A protein surface that mixes exposed hydrocarbon with acidic side chains poses a double problem: a partner must bury the nonpolar groups without stranding the neighbouring charges away from water. The target here, a histidine kinase from Pseudomonadota or one domain of it, presented such a surface to a 63-residue minibinder.

Target sequence: MQLDLALLSELQEVMDDEFVELIETYIDDSTLRLAQVKDAVERGDGVGLRQSAHSMKGSSSNIGATSLAEILKLLEAAGMHNNLSEAQGLMDAVCAEHFHVCEALKKLYLGT

Starting binder: MKEVKEFFKESREKFKKIYENGLYNGSSPEYRQFLRDFFSFRRNAPEDVKKEFLQFFLDLGSD

Predicted structure:
Amino acid sequence: MQLDLALLSELQEVMDDEFVELIETYIDDSTLRLAQVKDAVERGDGVGLRQSAHSMKGSSSNIGATSLAEILKLLEAAGMHNNLSEAQGLMDAVCAEHFHVCEALKKLYLGT
Amino acid sequence: MKEVKEFFKESREKFKKIYENGLYNGSSPEYRQFLRDFFSFRRNAPEDVKKEFLQFFLDLGSD
């Protein structure tokens, strides 16, 4: 699990008491996006996979989840090339990394 | 209304320039100023659109 703590610290400083709301929004948004990635892979929808992975990659990069963003970059490419076998092989990794990112964010910023 | 729609359009253009110039990182004064302007504007926005700002910010990374 890799979080860019310097980036997160900067966001926290700028946002003050709104930072927790951003973290909560990211967790909800990324959970929805990951479900879209799973659905696209299950349905064999390369376009949907590319689009959902691209979106989740972008928001993950914005909050400093760099390892998760790298896995999503591979999923985006798999969607672009309609390589569903490669995408299926990445699903365990992307789900595990997303879980670890969300648990880290909760522990660091939400008091769980 | 000019304020929110125009602000989002301007913010996307500013972010695009920051990204294209390789300044999209936490140590960049340009990116730090972008963050300060964006979230300062959000603080003064009507309550019913404040969540849209968070989603817009997260979506900027998709470009």

Initially, the binder's second helix lay against target E10, L11, V14, M15, E18 and E21, while its third covered target L22, T25, Y26 and N62. All structures and effects on binding were computed predictions, not measurements. Below, residues belong to the binder unless assigned to the target.

The R32→K, S62→A form of the binder was predicted to grip the target about as tightly as the start. Lysine touched target E10 without arginine's salt bridge, and alanine lost the hydrogen bond to the backbone of target S55 but kept its own backbone bond to target H54. Neither lost bond seemed essential.

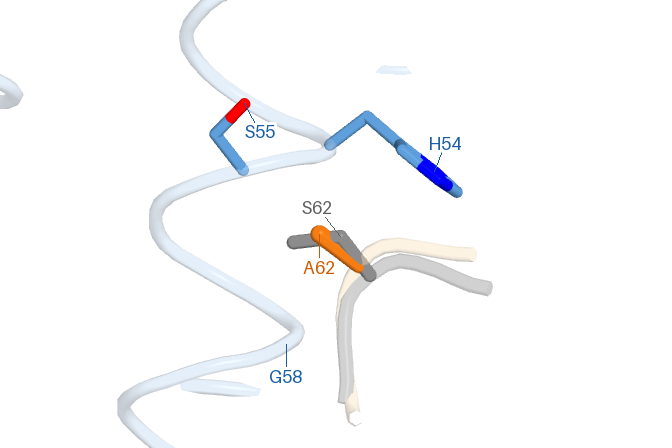
S62→A beside target H54, S55 and G58, with the old side chain gray, the new one orange and target residues blue. In every panel, a dashed line is a polar contact in that particular model; only those that persist from model to model count as bonds in the text.

Relative to the start, R32→K with S40→G did not appreciably alter the modelled association. The bridge to target E10 again became a simple contact, position 40 stayed out of the interface, and Y24 added contacts with target S61 and N62. The starting design was retained.

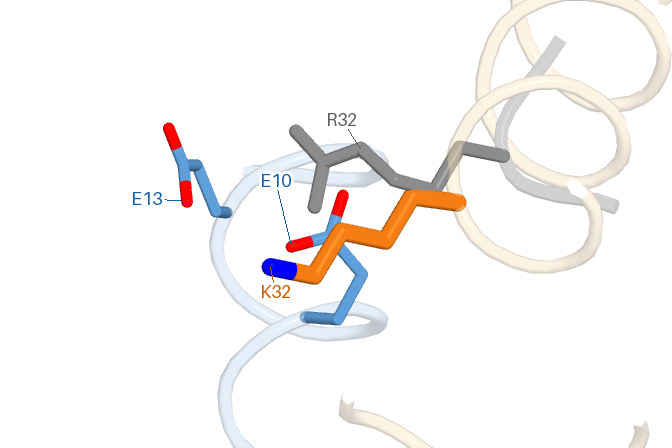
R32→K beside target E10 and E13.

When R32→K, F57→Y and L58→F were made together, the binder was predicted to bind better. Tyrosine gave up target L22 but added a hydrogen bond to the backbone of target N62, while phenylalanine took over leucine's contacts with target L22, T25, Y26 and S59. Since K32 had accompanied unchanged outcomes, the aromatic pair probably supplied the gain, despite lost polar contacts at R43 and Q55. All three were carried forward.

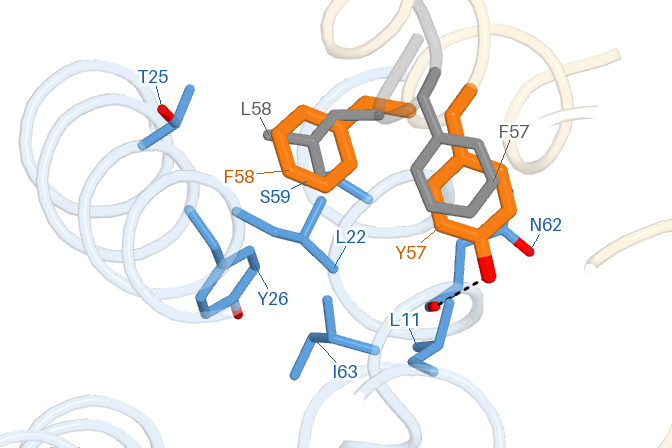
L58→F and F57→Y among target L11, L22, T25, Y26, S59 and N62.

The G26→P form gripped the target more tightly in the prediction and became the best design so far. Glycine had only grazed target D4, A6 and L7, whereas the proline ring rested against the latter two. Added nonpolar contact and a stiffer loop may both have helped.

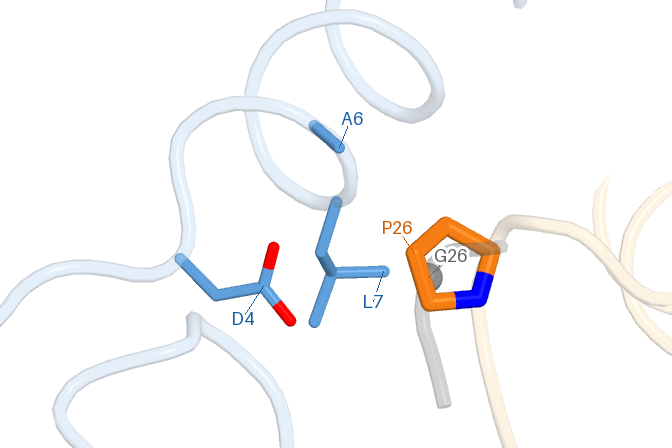
G26→P beside target D4, A6 and L7.

Relative to the best design so far, D37→E left the computed association essentially unaltered and was not kept. Neither acid made lasting contact with the target from this position in the second helix.

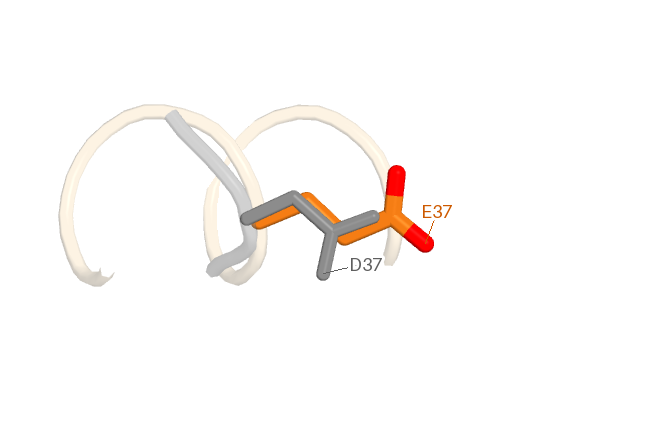
D37→E, with no target residue close enough to draw.

With R42→L and L54→I, the binder was expected to bind far worse. Arginine had bridged target E18 and E21, while leucine merely touched the former. Isoleucine preserved the contacts with target E21, L22 and T25, so lost charge pairing seemed the likelier cause.

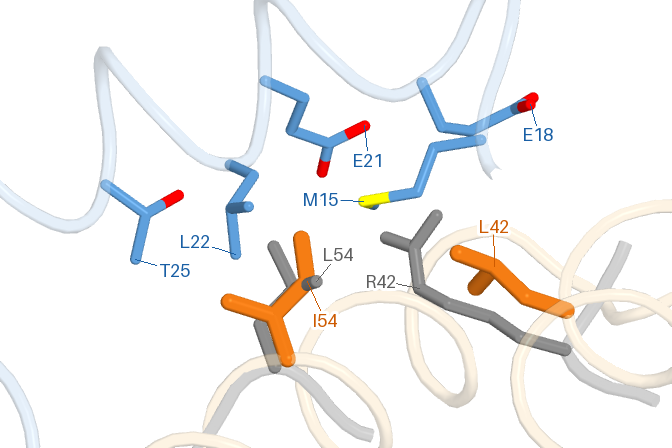
L54→I and R42→L near target E18, E21, L22 and T25.

The L54→I, F58→L variant had a weaker predicted grip. Both third-helix positions kept their packing partners, although F39 lost target L11 and R43 lost its bond to the backbone of target M15. Leucine may have filled the space around target L22 and Y26 less completely than phenylalanine.

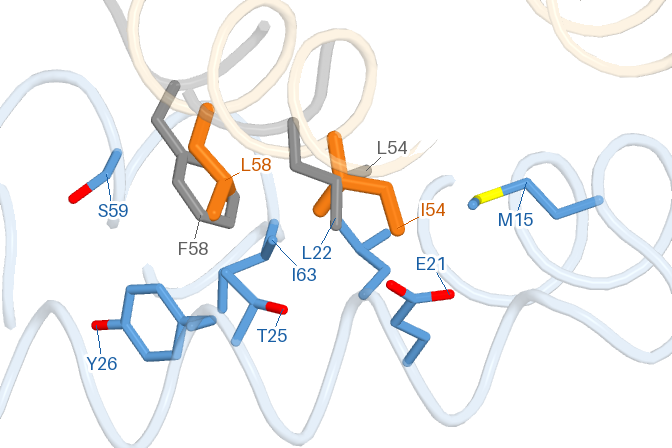
F58→L and L54→I near target E21, L22, T25, Y26 and S59.

Compared with the best design so far, K50→R weakened the modelled association. Lysine had reached from the third helix to form a salt bridge with target E18, but arginine found no stable partner. Positive charge alone was apparently insufficient without suitable geometry.

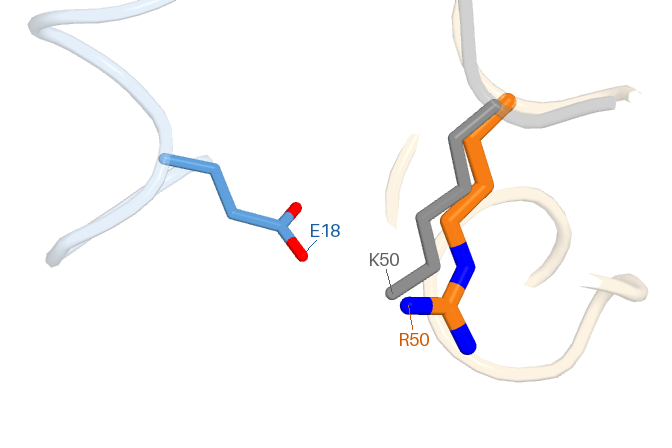
K50→R beside target E18.

With E52→Q and L54→I, predicted binding was about equally good, and neither was adopted. Position 52 remained unengaged, and isoleucine again met target E21, L22 and T25. This tolerance suggested that R42→L and F58→L had caused the earlier losses in variants containing I54.

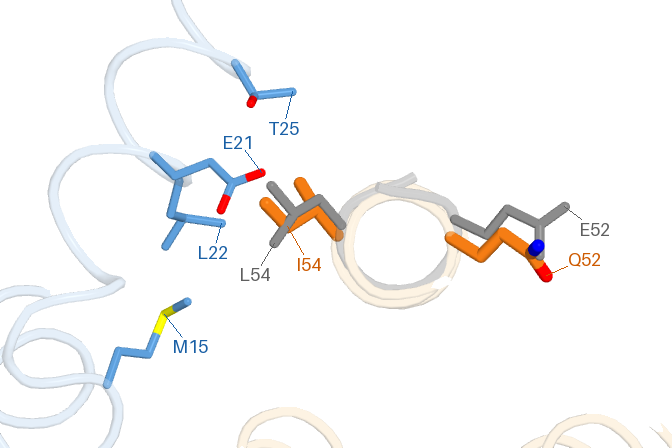
L54→I and E52→Q, with target M15, E21, L22 and T25.

The Y31→F, N44→K form was computed to hold the target more tightly, and both second-helix substitutions were kept. The ring at 31 still lay against target L7, while neither residue at 44 had a steady partner. Removing a hydroxyl beside leucine or adding positive charge toward an acidic target could have helped, but the effects were not separated.

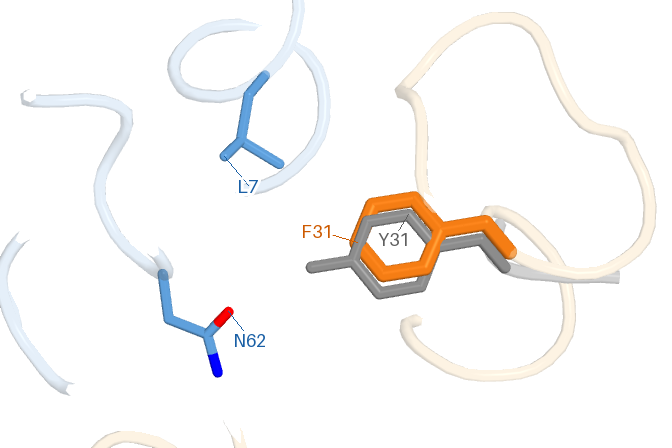
Y31→F beside target L7 and N62.

Against this new best design, F31→Y with K50→F greatly weakened the predicted association. Position 31 kept target L7, but phenylalanine at 50 replaced the bridge to target E18 with uncharged contact against target E18 and E21. R42 also lost its bridge to the latter. Covering acids without pairing them probably hurt, though the restored hydroxyl may have contributed.

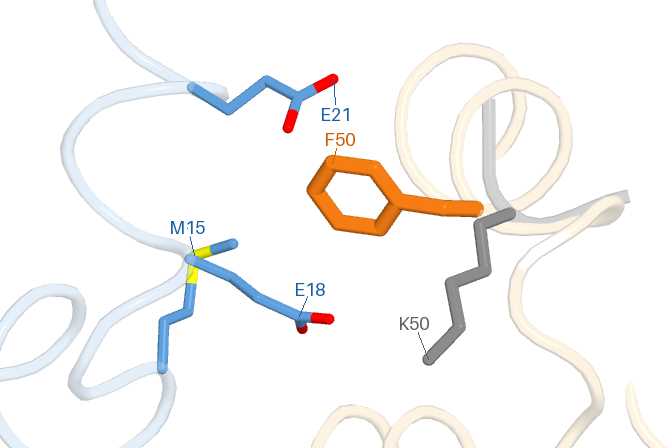
K50→F beside target M15, E18 and E21.

When Y57→H was made, the binder was expected to bind far worse. Histidine stayed against target N62 but lost the bond to that residue's backbone and the packing against target L11. F39 lost that leucine too, suggesting that the smaller, more polar ring disturbed a shared hydrophobic cluster.

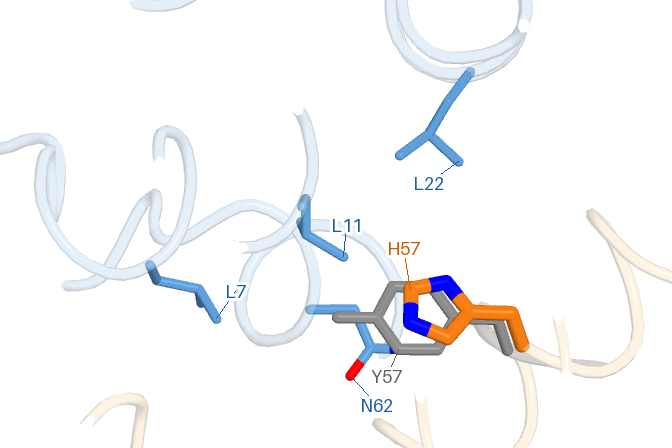
Y57→H among target L7, L11, L22 and N62.

The Y24→K, K51→Q variant had a tighter modelled grip and became the best design so far. In the loop, lysine hydrogen-bonded to target S61 and N62, where tyrosine had reached the serine through its backbone. Glutamine bonded to target T25, replacing a lysine that had scarcely brushed target E21. Either change could have supplied the gain.

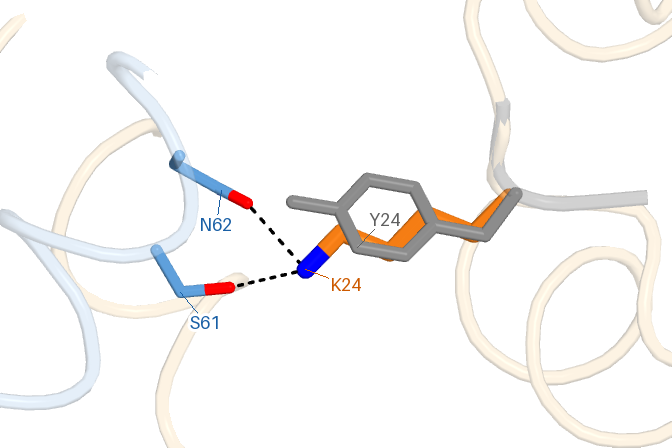
Y24→K beside target S61 and N62.

Relative to that design, K5→E with R42→L sharply weakened the computed association. Position 5, in the first helix, had no lasting target contact before or after. Leucine again forfeited the bridges to target E18 and E21, and R43 lost its bridge to target D17, pointing once more to charge pairing.

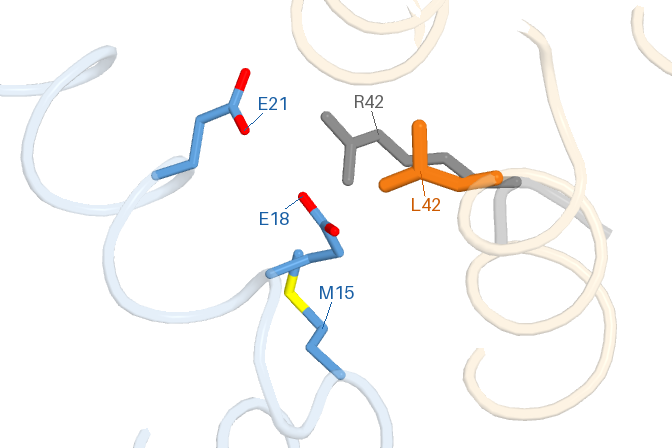
R42→L beside target M15, E18 and E21.

With K24→Y, R36→S and F39→Y, the binder was predicted to bind far worse. Y24 kept target N62 but lost target S61. Serine abandoned the bridge to target E10 and most contact with target V14, while the ring at 39 shifted from target L11 and M15 to target V14 and M15. No single substitution could be blamed.

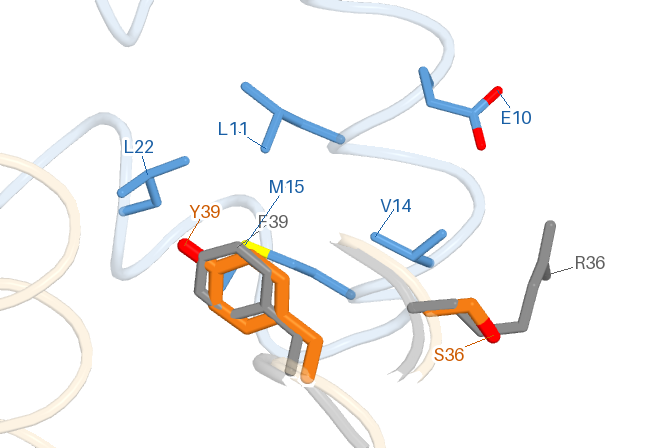
F39→Y and R36→S near target E10, L11, V14 and M15.

The R42→L, L54→I form of the best design so far again had a much looser predicted grip. Isoleucine retained its neighbours, but leucine now made no steady contact, and R43 lost target M15, D17 and E18. The intervening improvements had apparently not made R42 dispensable.

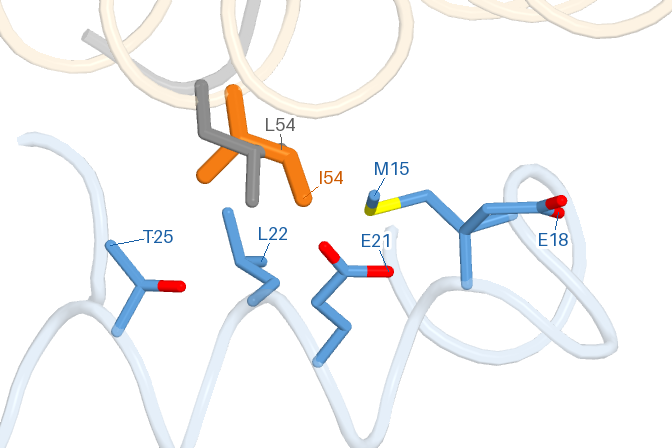
L54→I among target M15, E18, E21, L22 and T25.

Relative to the best design so far, Y57→R greatly weakened the modelled association. Tyrosine had engaged both target L11 and N62, whereas arginine could not be placed reliably, so no new contacts explained the result.

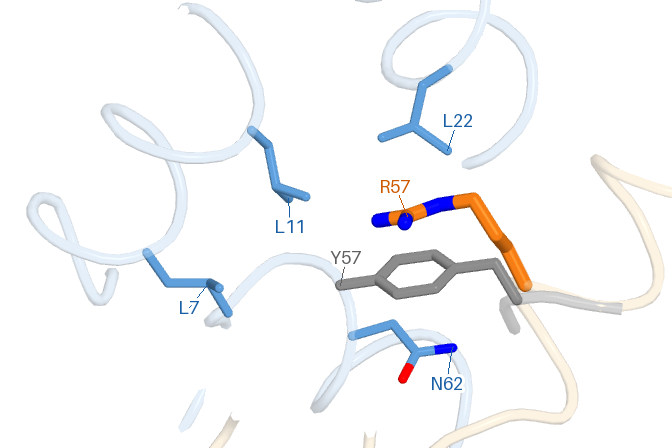
Y57→R with target L7, L11, L22 and N62.

When P26→V and R42→L were combined, expected binding was far worse. They removed the proline against target A6 and L7 and the arginine bridging target E18 and E21. Both replacements had uncertain positions, and given the earlier losses with L42, valine's own effect remained unknown.

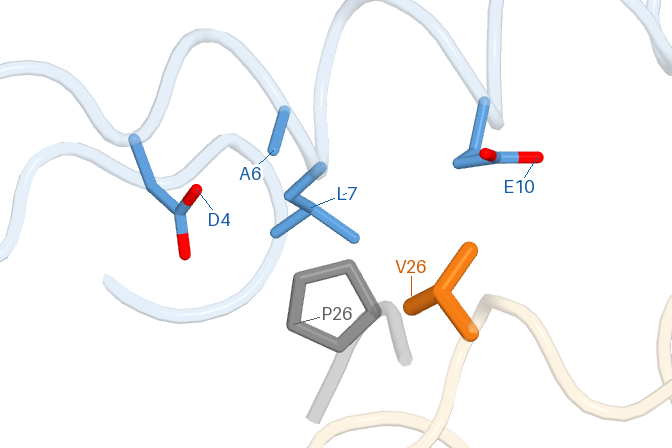
P26→V with target D4, A6, L7 and E10.

The E52→Q, L54→I form was predicted to grip about as tightly as the best design so far and was not adopted. Position 52 still had no partner, and isoleucine preserved the packing against target E21, L22 and T25.

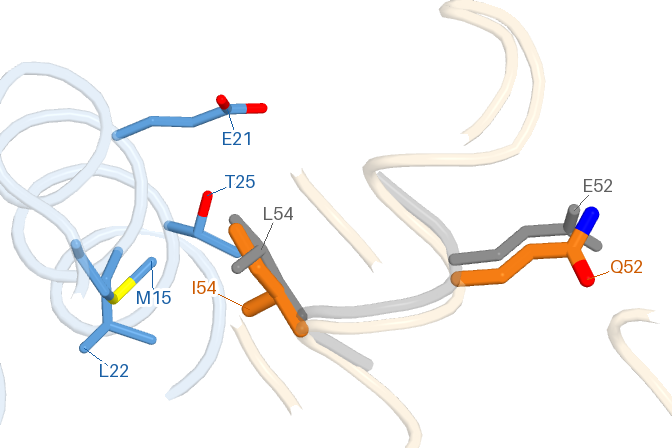
L54→I and E52→Q, with target M15, E21, L22 and T25.

The best design overall therefore carried Y24→K, G26→P, Y31→F, R32→K, N44→K, K51→Q, F57→Y and L58→F. It was predicted to bind far better than the start, through a confidently modelled interface.

Final binder: MKEVKEFFKESREKFKKIYENGLKNPSSPEFKQFLRDFFSFRRKAPEDVKQEFLQFYFDLGSD

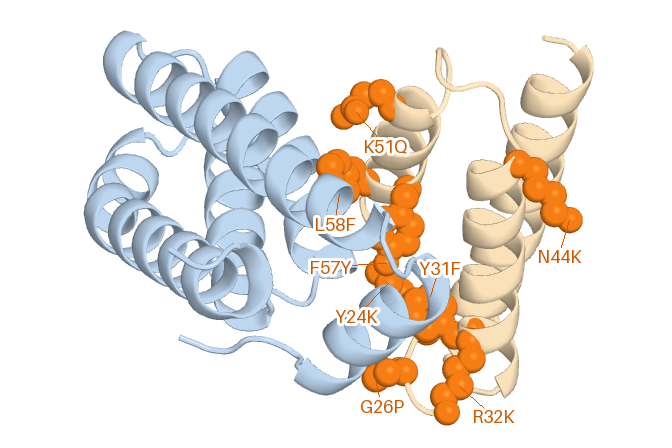
The final complex, with the target pale blue, the binder pale orange and side chains that differ from the start as orange spheres.

Taken together, the predictions favored a nonpolar centre with large aromatic side chains: Y57 against target L11 and N62, and F58 against target L22, T25 and Y26. L35, F39 and either leucine or isoleucine at 54 completed that centre, and P26 and F31 extended it over target L7. Around it they favored well-placed positive charges, especially R42 for target E18 and E21 and K50 for target E18, with R36 and R43 meeting target E10 and D17. The hydrogen-bonding K24 and Q51 were supported only as a pair. The changes to avoid, by these predictions, were hydrophobic replacements at 42 or 50, even arginine at 50, histidine or arginine at 57, and probably a smaller side chain at 58.